# Side-chain changes in a minibinder against an SMI1/KNR4 family protein

The binder covered a surface made of strands, loops and a short helical stretch on an SMI1/KNR4 family protein from Streptomycetaceae. All structures and outcomes described here were predicted by computation, and none came from an assay.

Target sequence: MFDTQRFREVVEPVARAAGVVPWDQVEAELGHELPSDYKWLVENYGPGTIDGFLEVLQPVTKFAPIRLQSRVARSREILKTCVDHGEVIPADPSELVAVAVTDNGDTIYWVTRPRHSPDSWTIALNAARNDLWEFFDGGVVSFLTATLAREVTFALFPRNFPGRTPVTFTAHA

Starting 66-residue binder: EYSPFLITEYAGENLKDPKEKVEILEKYLPLAKEKYESSKSGYGQKENYELFLSALEKYKKEVKNQ

In silico complex, binder last:
Amino acid sequence: MFDTQRFREVVEPVARAAGVVPWDQVEAELGHELPSDYKWLVENYGPGTIDGFLEVLQPVTKFAPIRLQSRVARSREILKTCVDHGEVIPADPSELVAVAVTDNGDTIYWVTRPRHSPDSWTIALNAARNDLWEFFDGGVVSFLTATLAREVTFALFPRNFPGRTPVTFTAHA
Amino acid sequence: EYSPFLITEYAGENLKDPKEKVEILEKYLPLAKEKYESSKSGYGQKENYELFLSALEKYKKEVKNQ
């Protein structure tokens, strides 16, 4: 069970009705189920930018760069190209599923092990401009909460992220 | 309002008409300048501004060559 109360303490509230997402269709497109904490986050916050920096990918959006299904496909293509050119990455590209992107071009992934237990997936972070990989032992809501509360830090993030809590969530129209 | 970094990707990968690319990058130029031009946060954000400007200049040249 993920802690929605703590997330709401680190991110400013958004006046938004709970969204309805066709999760069966989304999961069919991806070929696997998605974590319950991600589904909660999408349904309660929807498309938007956390602290002007981090964008959680969305299954329903017109803006392809943040569309979950599109970014997952593109990021796997990029990772496969990296492996084909001799780069060492911490997991098979098929086990890395993009869940968020940053204003610096970083990609945040689920590590989908085991594939059929999405609520057990953990987080990997990678900056596209170098080979730095960092990890968080928890799901996306835990990752965001710990990061925004400054309980964990990552070298790939700029020093001004996160700002003071609660941080601003800027919803997309 | 999307991240100007993502707008640069959108223009390059999802738009085909150089006039449309210039239009959306010019719309986002003030935000890119505010966020990236004088950032003290480190290496990546300054380069984001340089990449944004380089893309805009490239597409402006493509419009002129139509």

Initially, binder Y2, L6, I7 and Y10 gathered around target F63, while binder E9 and E13 paired with target R71 and R74. Binder S3, K35, Y36 and N48 made polar contacts with the target's D103 loop. Each candidate was built from the working design, the best so far, and compared with it.

## 1. E9K and E47K

The E9K/E47K variant was predicted to perform far worse than the working design. In helix 1, E9 had formed a salt bridge with target R71; in helix 3, E47 had grazed target R129. The variant could not be placed reliably on the target. Lysines facing arginines suggested repulsion, though the two effects could not be separated.

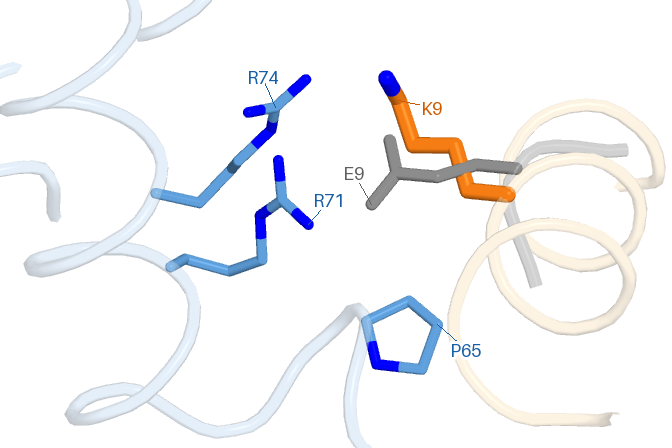
E9K near target P65, R71 and R74, with the old side chain gray, the new one orange and target residues blue. Only one of the repeated predictions is pictured each time, with dashes for its possible hydrogen bonds; the discussion ignores those that don't recur across predictions.

## 2. Y2D and S41K

With Y2D and S41K, much weaker binding was expected. These loop residues had rested against the target, Y2 on F63 and H172, and S41 on P158. No dependable binding arrangement emerged. Replacing an aromatic ring with a small acid was a plausible cause, but the lysine may have contributed.

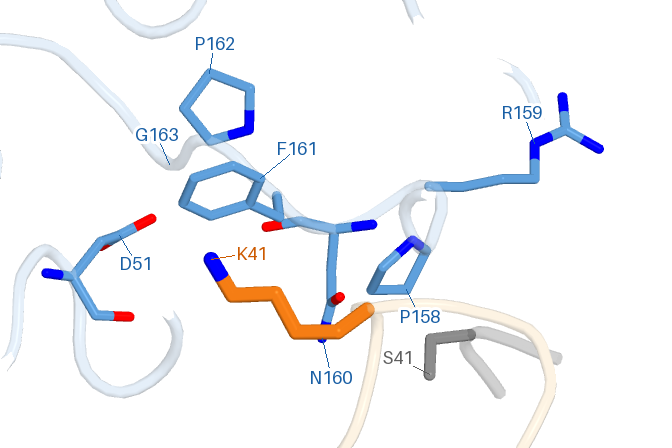
S41K, laid onto the earlier design's pose, near target P158, R159 and N160.

## 3. E9P

Carrying E9P, the binder was predicted to bind far worse. Its position on the target became uncertain. Proline removed the charge that paired with target R71 and may also have distorted helix 1.

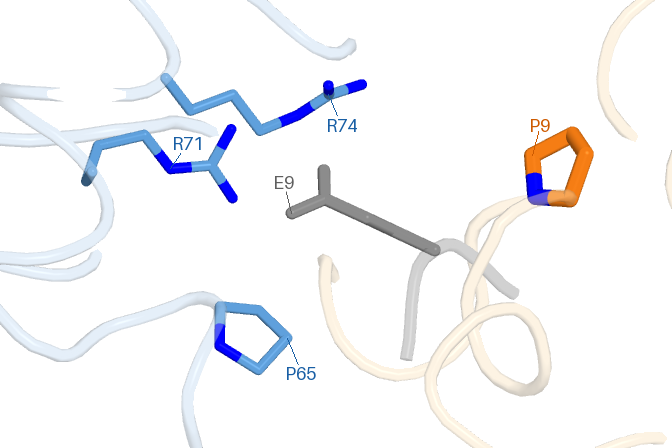
E9P, laid onto the earlier design's pose, near target P65, R71 and R74.

## 4. F5R and E47Q

With F5R and E47Q included, the binder was expected to track the working design closely. In helix 1, F5 had lain against target G105, whereas arginine lay against target D103. Q47 hydrogen-bonded to target R129, but binder L6 traded target P65 and V101 for I66. Gains and losses apparently balanced, and neither change was kept.

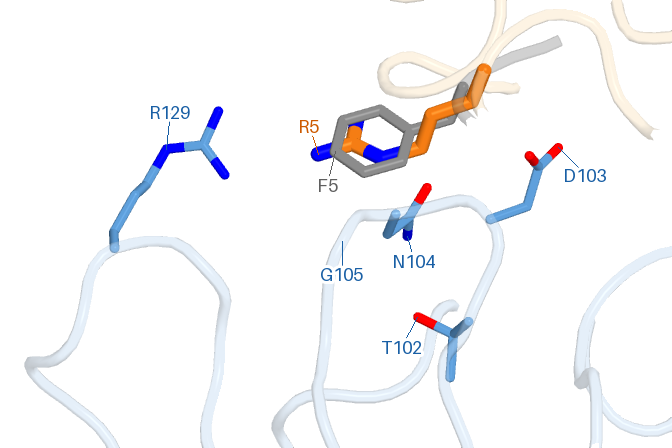
F5R beside target T102, D103, N104 and G105.

## 5. G44N

After G44N, predicted binding stayed level. Glycine in helix 3 had made a backbone hydrogen bond to target R129; asparagine instead bonded to the backbone of target N104 and A128. Binder Y36 lost contact with target D103, perhaps offsetting the new bonds. The change was not retained.

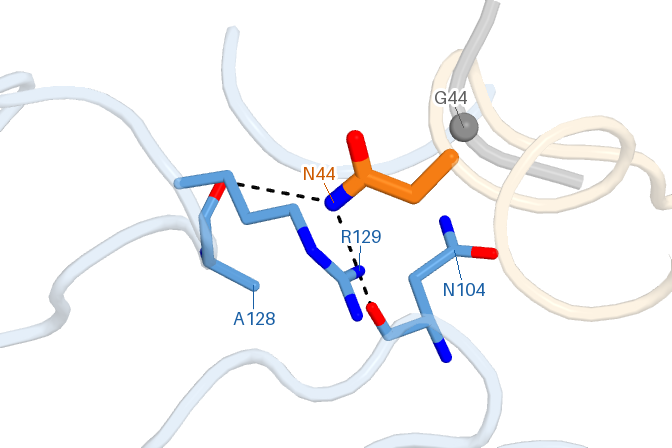
G44N beside target N104, A128 and R129.

## 6. G44S and L51M

The G44S/L51M variant performed on par with the working design in the predictions. Serine rested against target N104 in place of glycine's bond to target R129. Further along helix 3, methionine only brushed that arginine, as leucine had. The working design remained unchanged.

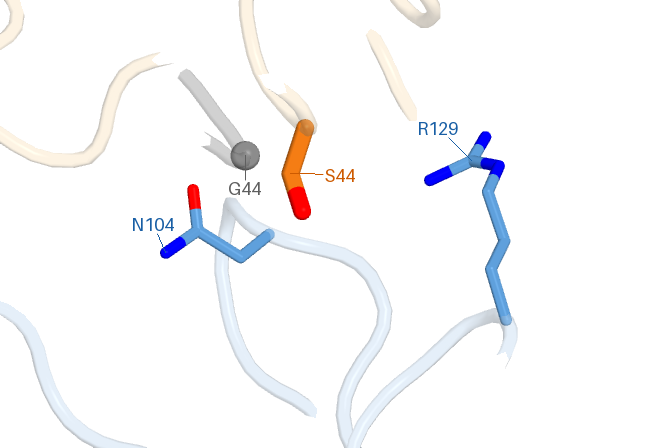
G44S beside target N104 and R129.

## 7. K35V and N48T

K35V with N48T was expected to weaken binding greatly. From helix 2, K35 had made a salt bridge to target D103 and a hydrogen bond to the target G52 backbone; valine could make neither. In helix 3, threonine preserved N48's bond to target R129 but lost its bond to the D103 backbone. Loosening two links to the same loop probably explained the decline.

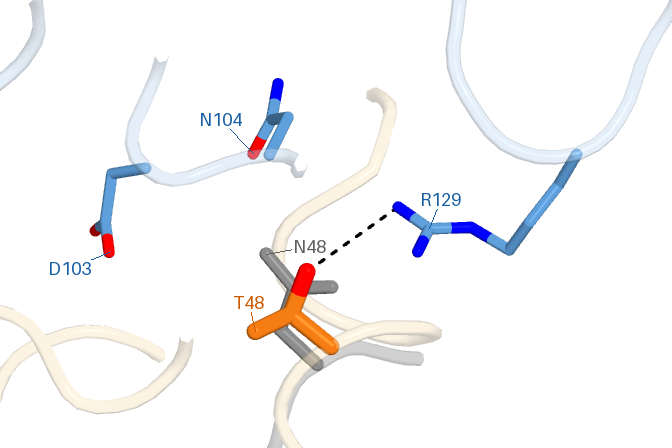
N48T beside target D103, N104 and R129.

## 8. S3F

Carrying S3F, the binder was predicted to bind better. Serine in the N-terminal loop had hydrogen-bonded to target D103. Phenylalanine spread across target T49, G52, F53, L54 and D103, and covering this broad patch seemed worth more than the polar bond. This candidate became the working design.

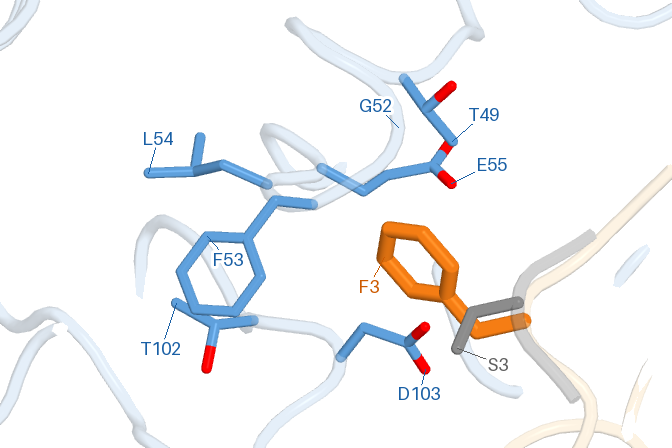
S3F among target T49, G52, F53, L54 and D103.

## 9. F5W and E47Y

With F5W and E47Y, the binder was expected to outbind the working design. F5 had by then touched target T102 and D103. Tryptophan reached target R71, V101, D103 and G105, and hydrogen-bonded to the T102 backbone, a role suited to its large ring and NH group. Y47 stayed against target R129 but gave up glutamate's salt bridge. The contacts pointed toward tryptophan, although its effect was not isolated. Both changes were carried forward.

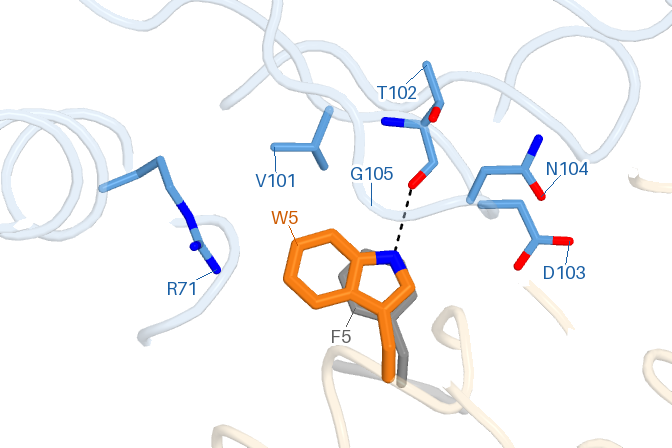
F5W among target R71, V101, T102, D103 and G105.

## 10. F3V

After F3V, predicted binding decreased. Phenylalanine's reach had extended to target E55 and T102, but valine touched only target F53 and D103. Hydrophobicity without sufficient size appeared inadequate here.

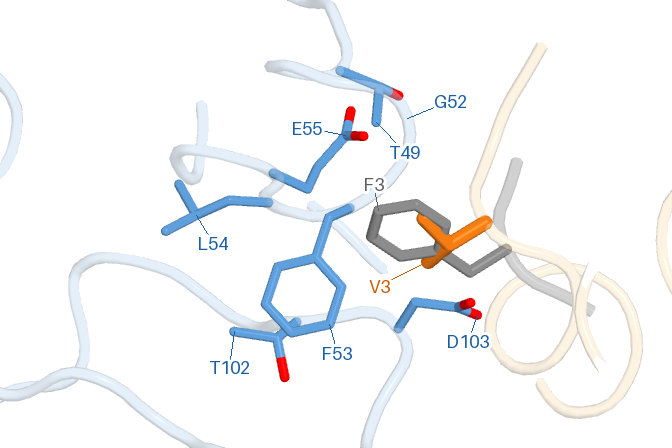
F3V near target T49, F53, L54 and D103.

## 11. Y43L

In the predictions, Y43L performed on par with the working design. Tyrosine in helix 3 had hydrogen-bonded to target N130, while leucine made no lasting contact. That bond therefore seemed dispensable, although tyrosine was retained.

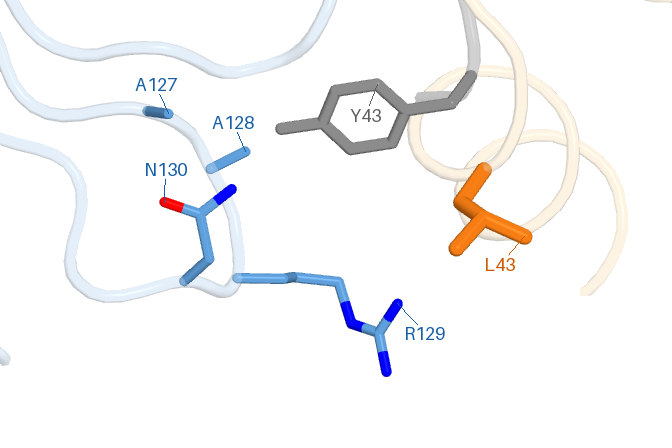
Y43L near target A128, R129 and N130.

## 12. F3S

The reversion F3S was expected to bind more weakly. Serine regained its hydrogen bond to target D103 but left the rest of phenylalanine's patch uncovered. The ring evidently still mattered with binder W5 present.

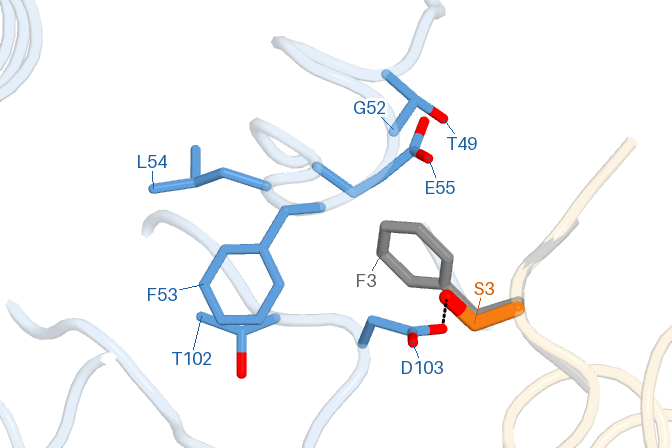
F3S near target G52, F53, L54 and D103.

## 13. Y2H and K35G

Carrying Y2H and K35G, the binder was predicted to bind worse. Histidine maintained tyrosine's contacts with target F63 and H172, whereas glycine abandoned the salt bridge to target D103. This suggested position 35 as the larger cost, though neither change was examined alone.

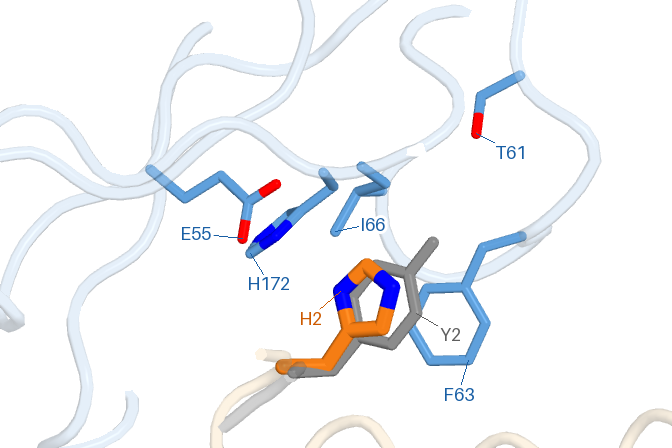
Y2H beside target F63, I66 and H172.

## 14. Y2V

With Y2V, the binder was expected to underperform the working design. Valine still met target F63 but no longer reached target H172, and binder L6 lost target I66. The short, branched side chain seemed a poor substitute for the ring.

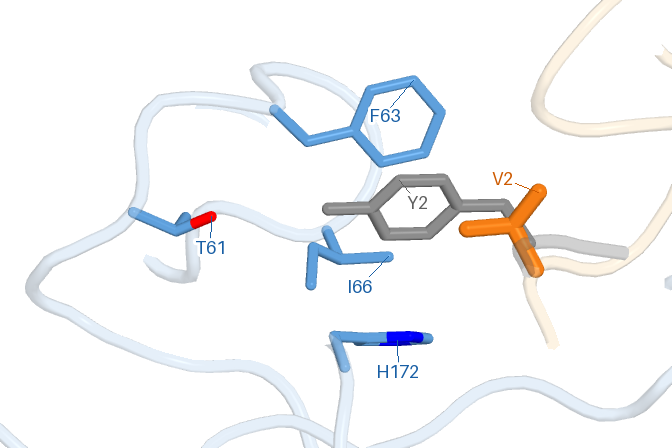
Y2V near target F63, I66 and H172.

## 15. G44A and F52M

After G44A and F52M, predicted binding increased. G44 had by then only skimmed target N104 and R129; alanine settled against N104 and may also have steadied helix 3. Position 52, in the same helix, made no persistent target contact with either side chain. These small contact differences did not establish which change helped. Both entered the working design.

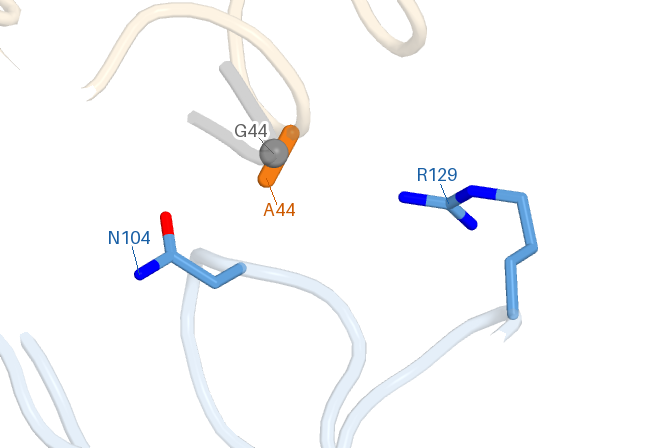
G44A beside target N104 and R129.

## 16. Y2I and A44I

The Y2I/A44I variant was predicted to perform far worse. I2 kept target F63 and H172 and added P65, while I44 touched target N104 as alanine had. Their own contacts did not explain the decline. However, binder L6 lost target F63 and P65, suggesting a disturbed fit along helix 1.

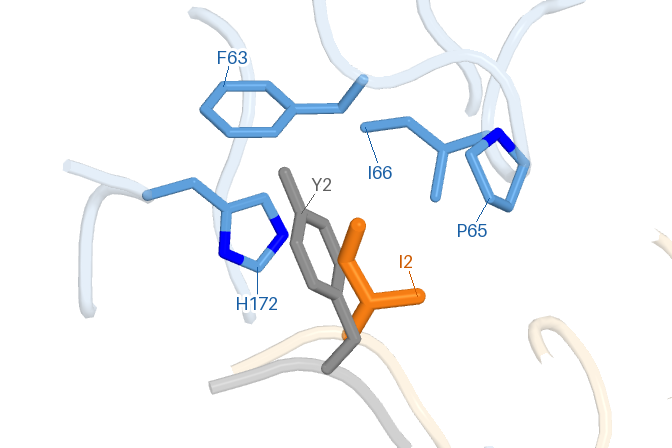
Y2I beside target F63, P65, I66 and H172.

## 17. Y2T and W5Y

With Y2T and W5Y, much weaker binding was expected. Threonine lost target H172 and only grazed target E55 and F63. Y5 preserved the bond to the target T102 backbone but no longer reached target R71 or V101. Both smaller side chains covered less surface, and either could have driven the loss.

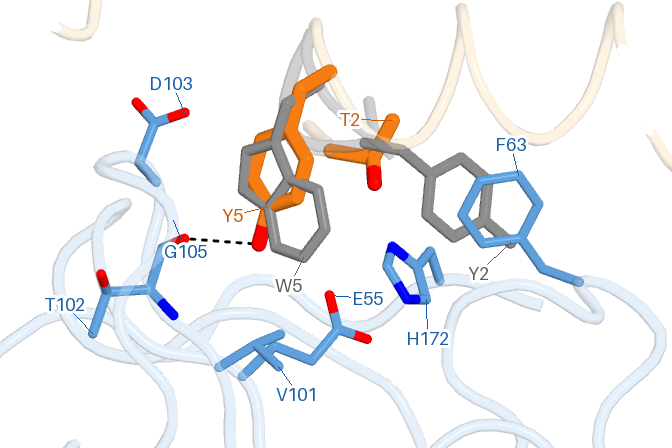
W5Y and Y2T near target F63, V101, T102, D103 and H172.

## What the predictions favored

Candidate 15 was the best overall, combining S3F, F5W, G44A, E47Y and F52M. It was predicted to bind far better than the starting design, with a confidently modelled interface.

Final sequence: EYFPWLITEYAGENLKDPKEKVEILEKYLPLAKEKYESSKSGYAQKYNYELMLSALEKYKKEVKNQ

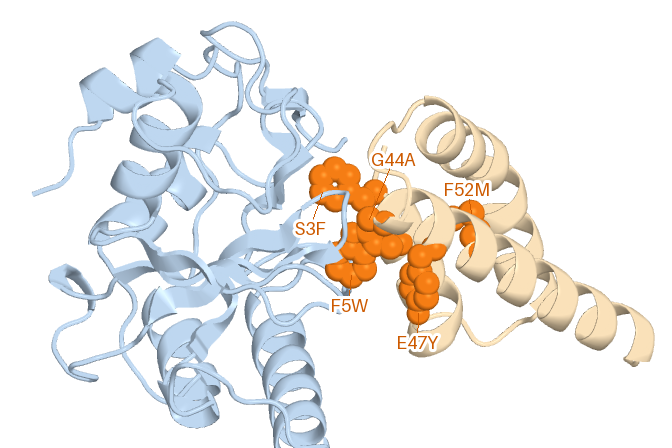
The final complex, with the target pale blue, the binder pale orange and side chains differing from the start as orange spheres.

The predictions favored aromatic side chains near the binder's N-terminus. Single changes supported F3 on the target patch around F53, and Y2 against target F63 and H172. W5, spanning target R71 and the D103 loop, had support only from paired changes. Binder L6, I7 and Y10 completed the hydrophobic cover of target F63 and P65, but were never varied.

Around these contacts, the favored design matched charges: binder E9 and E13 faced target R71 and R74, and binder K35 faced target D103. From helix 3, Q45 and N48 hydrogen-bonded to the D103 loop, A44 rested on target N104, and Y47 lay against target R129. Positions 43 and 47 appeared more tolerant of change.

The predictions argued against smaller residues at binder positions 2 and 3 and proline at position 9. With less certainty, since the changes came in pairs, they also disfavored lysine facing the target's arginines, removing K35, replacing N48 with threonine and placing isoleucine at position 44.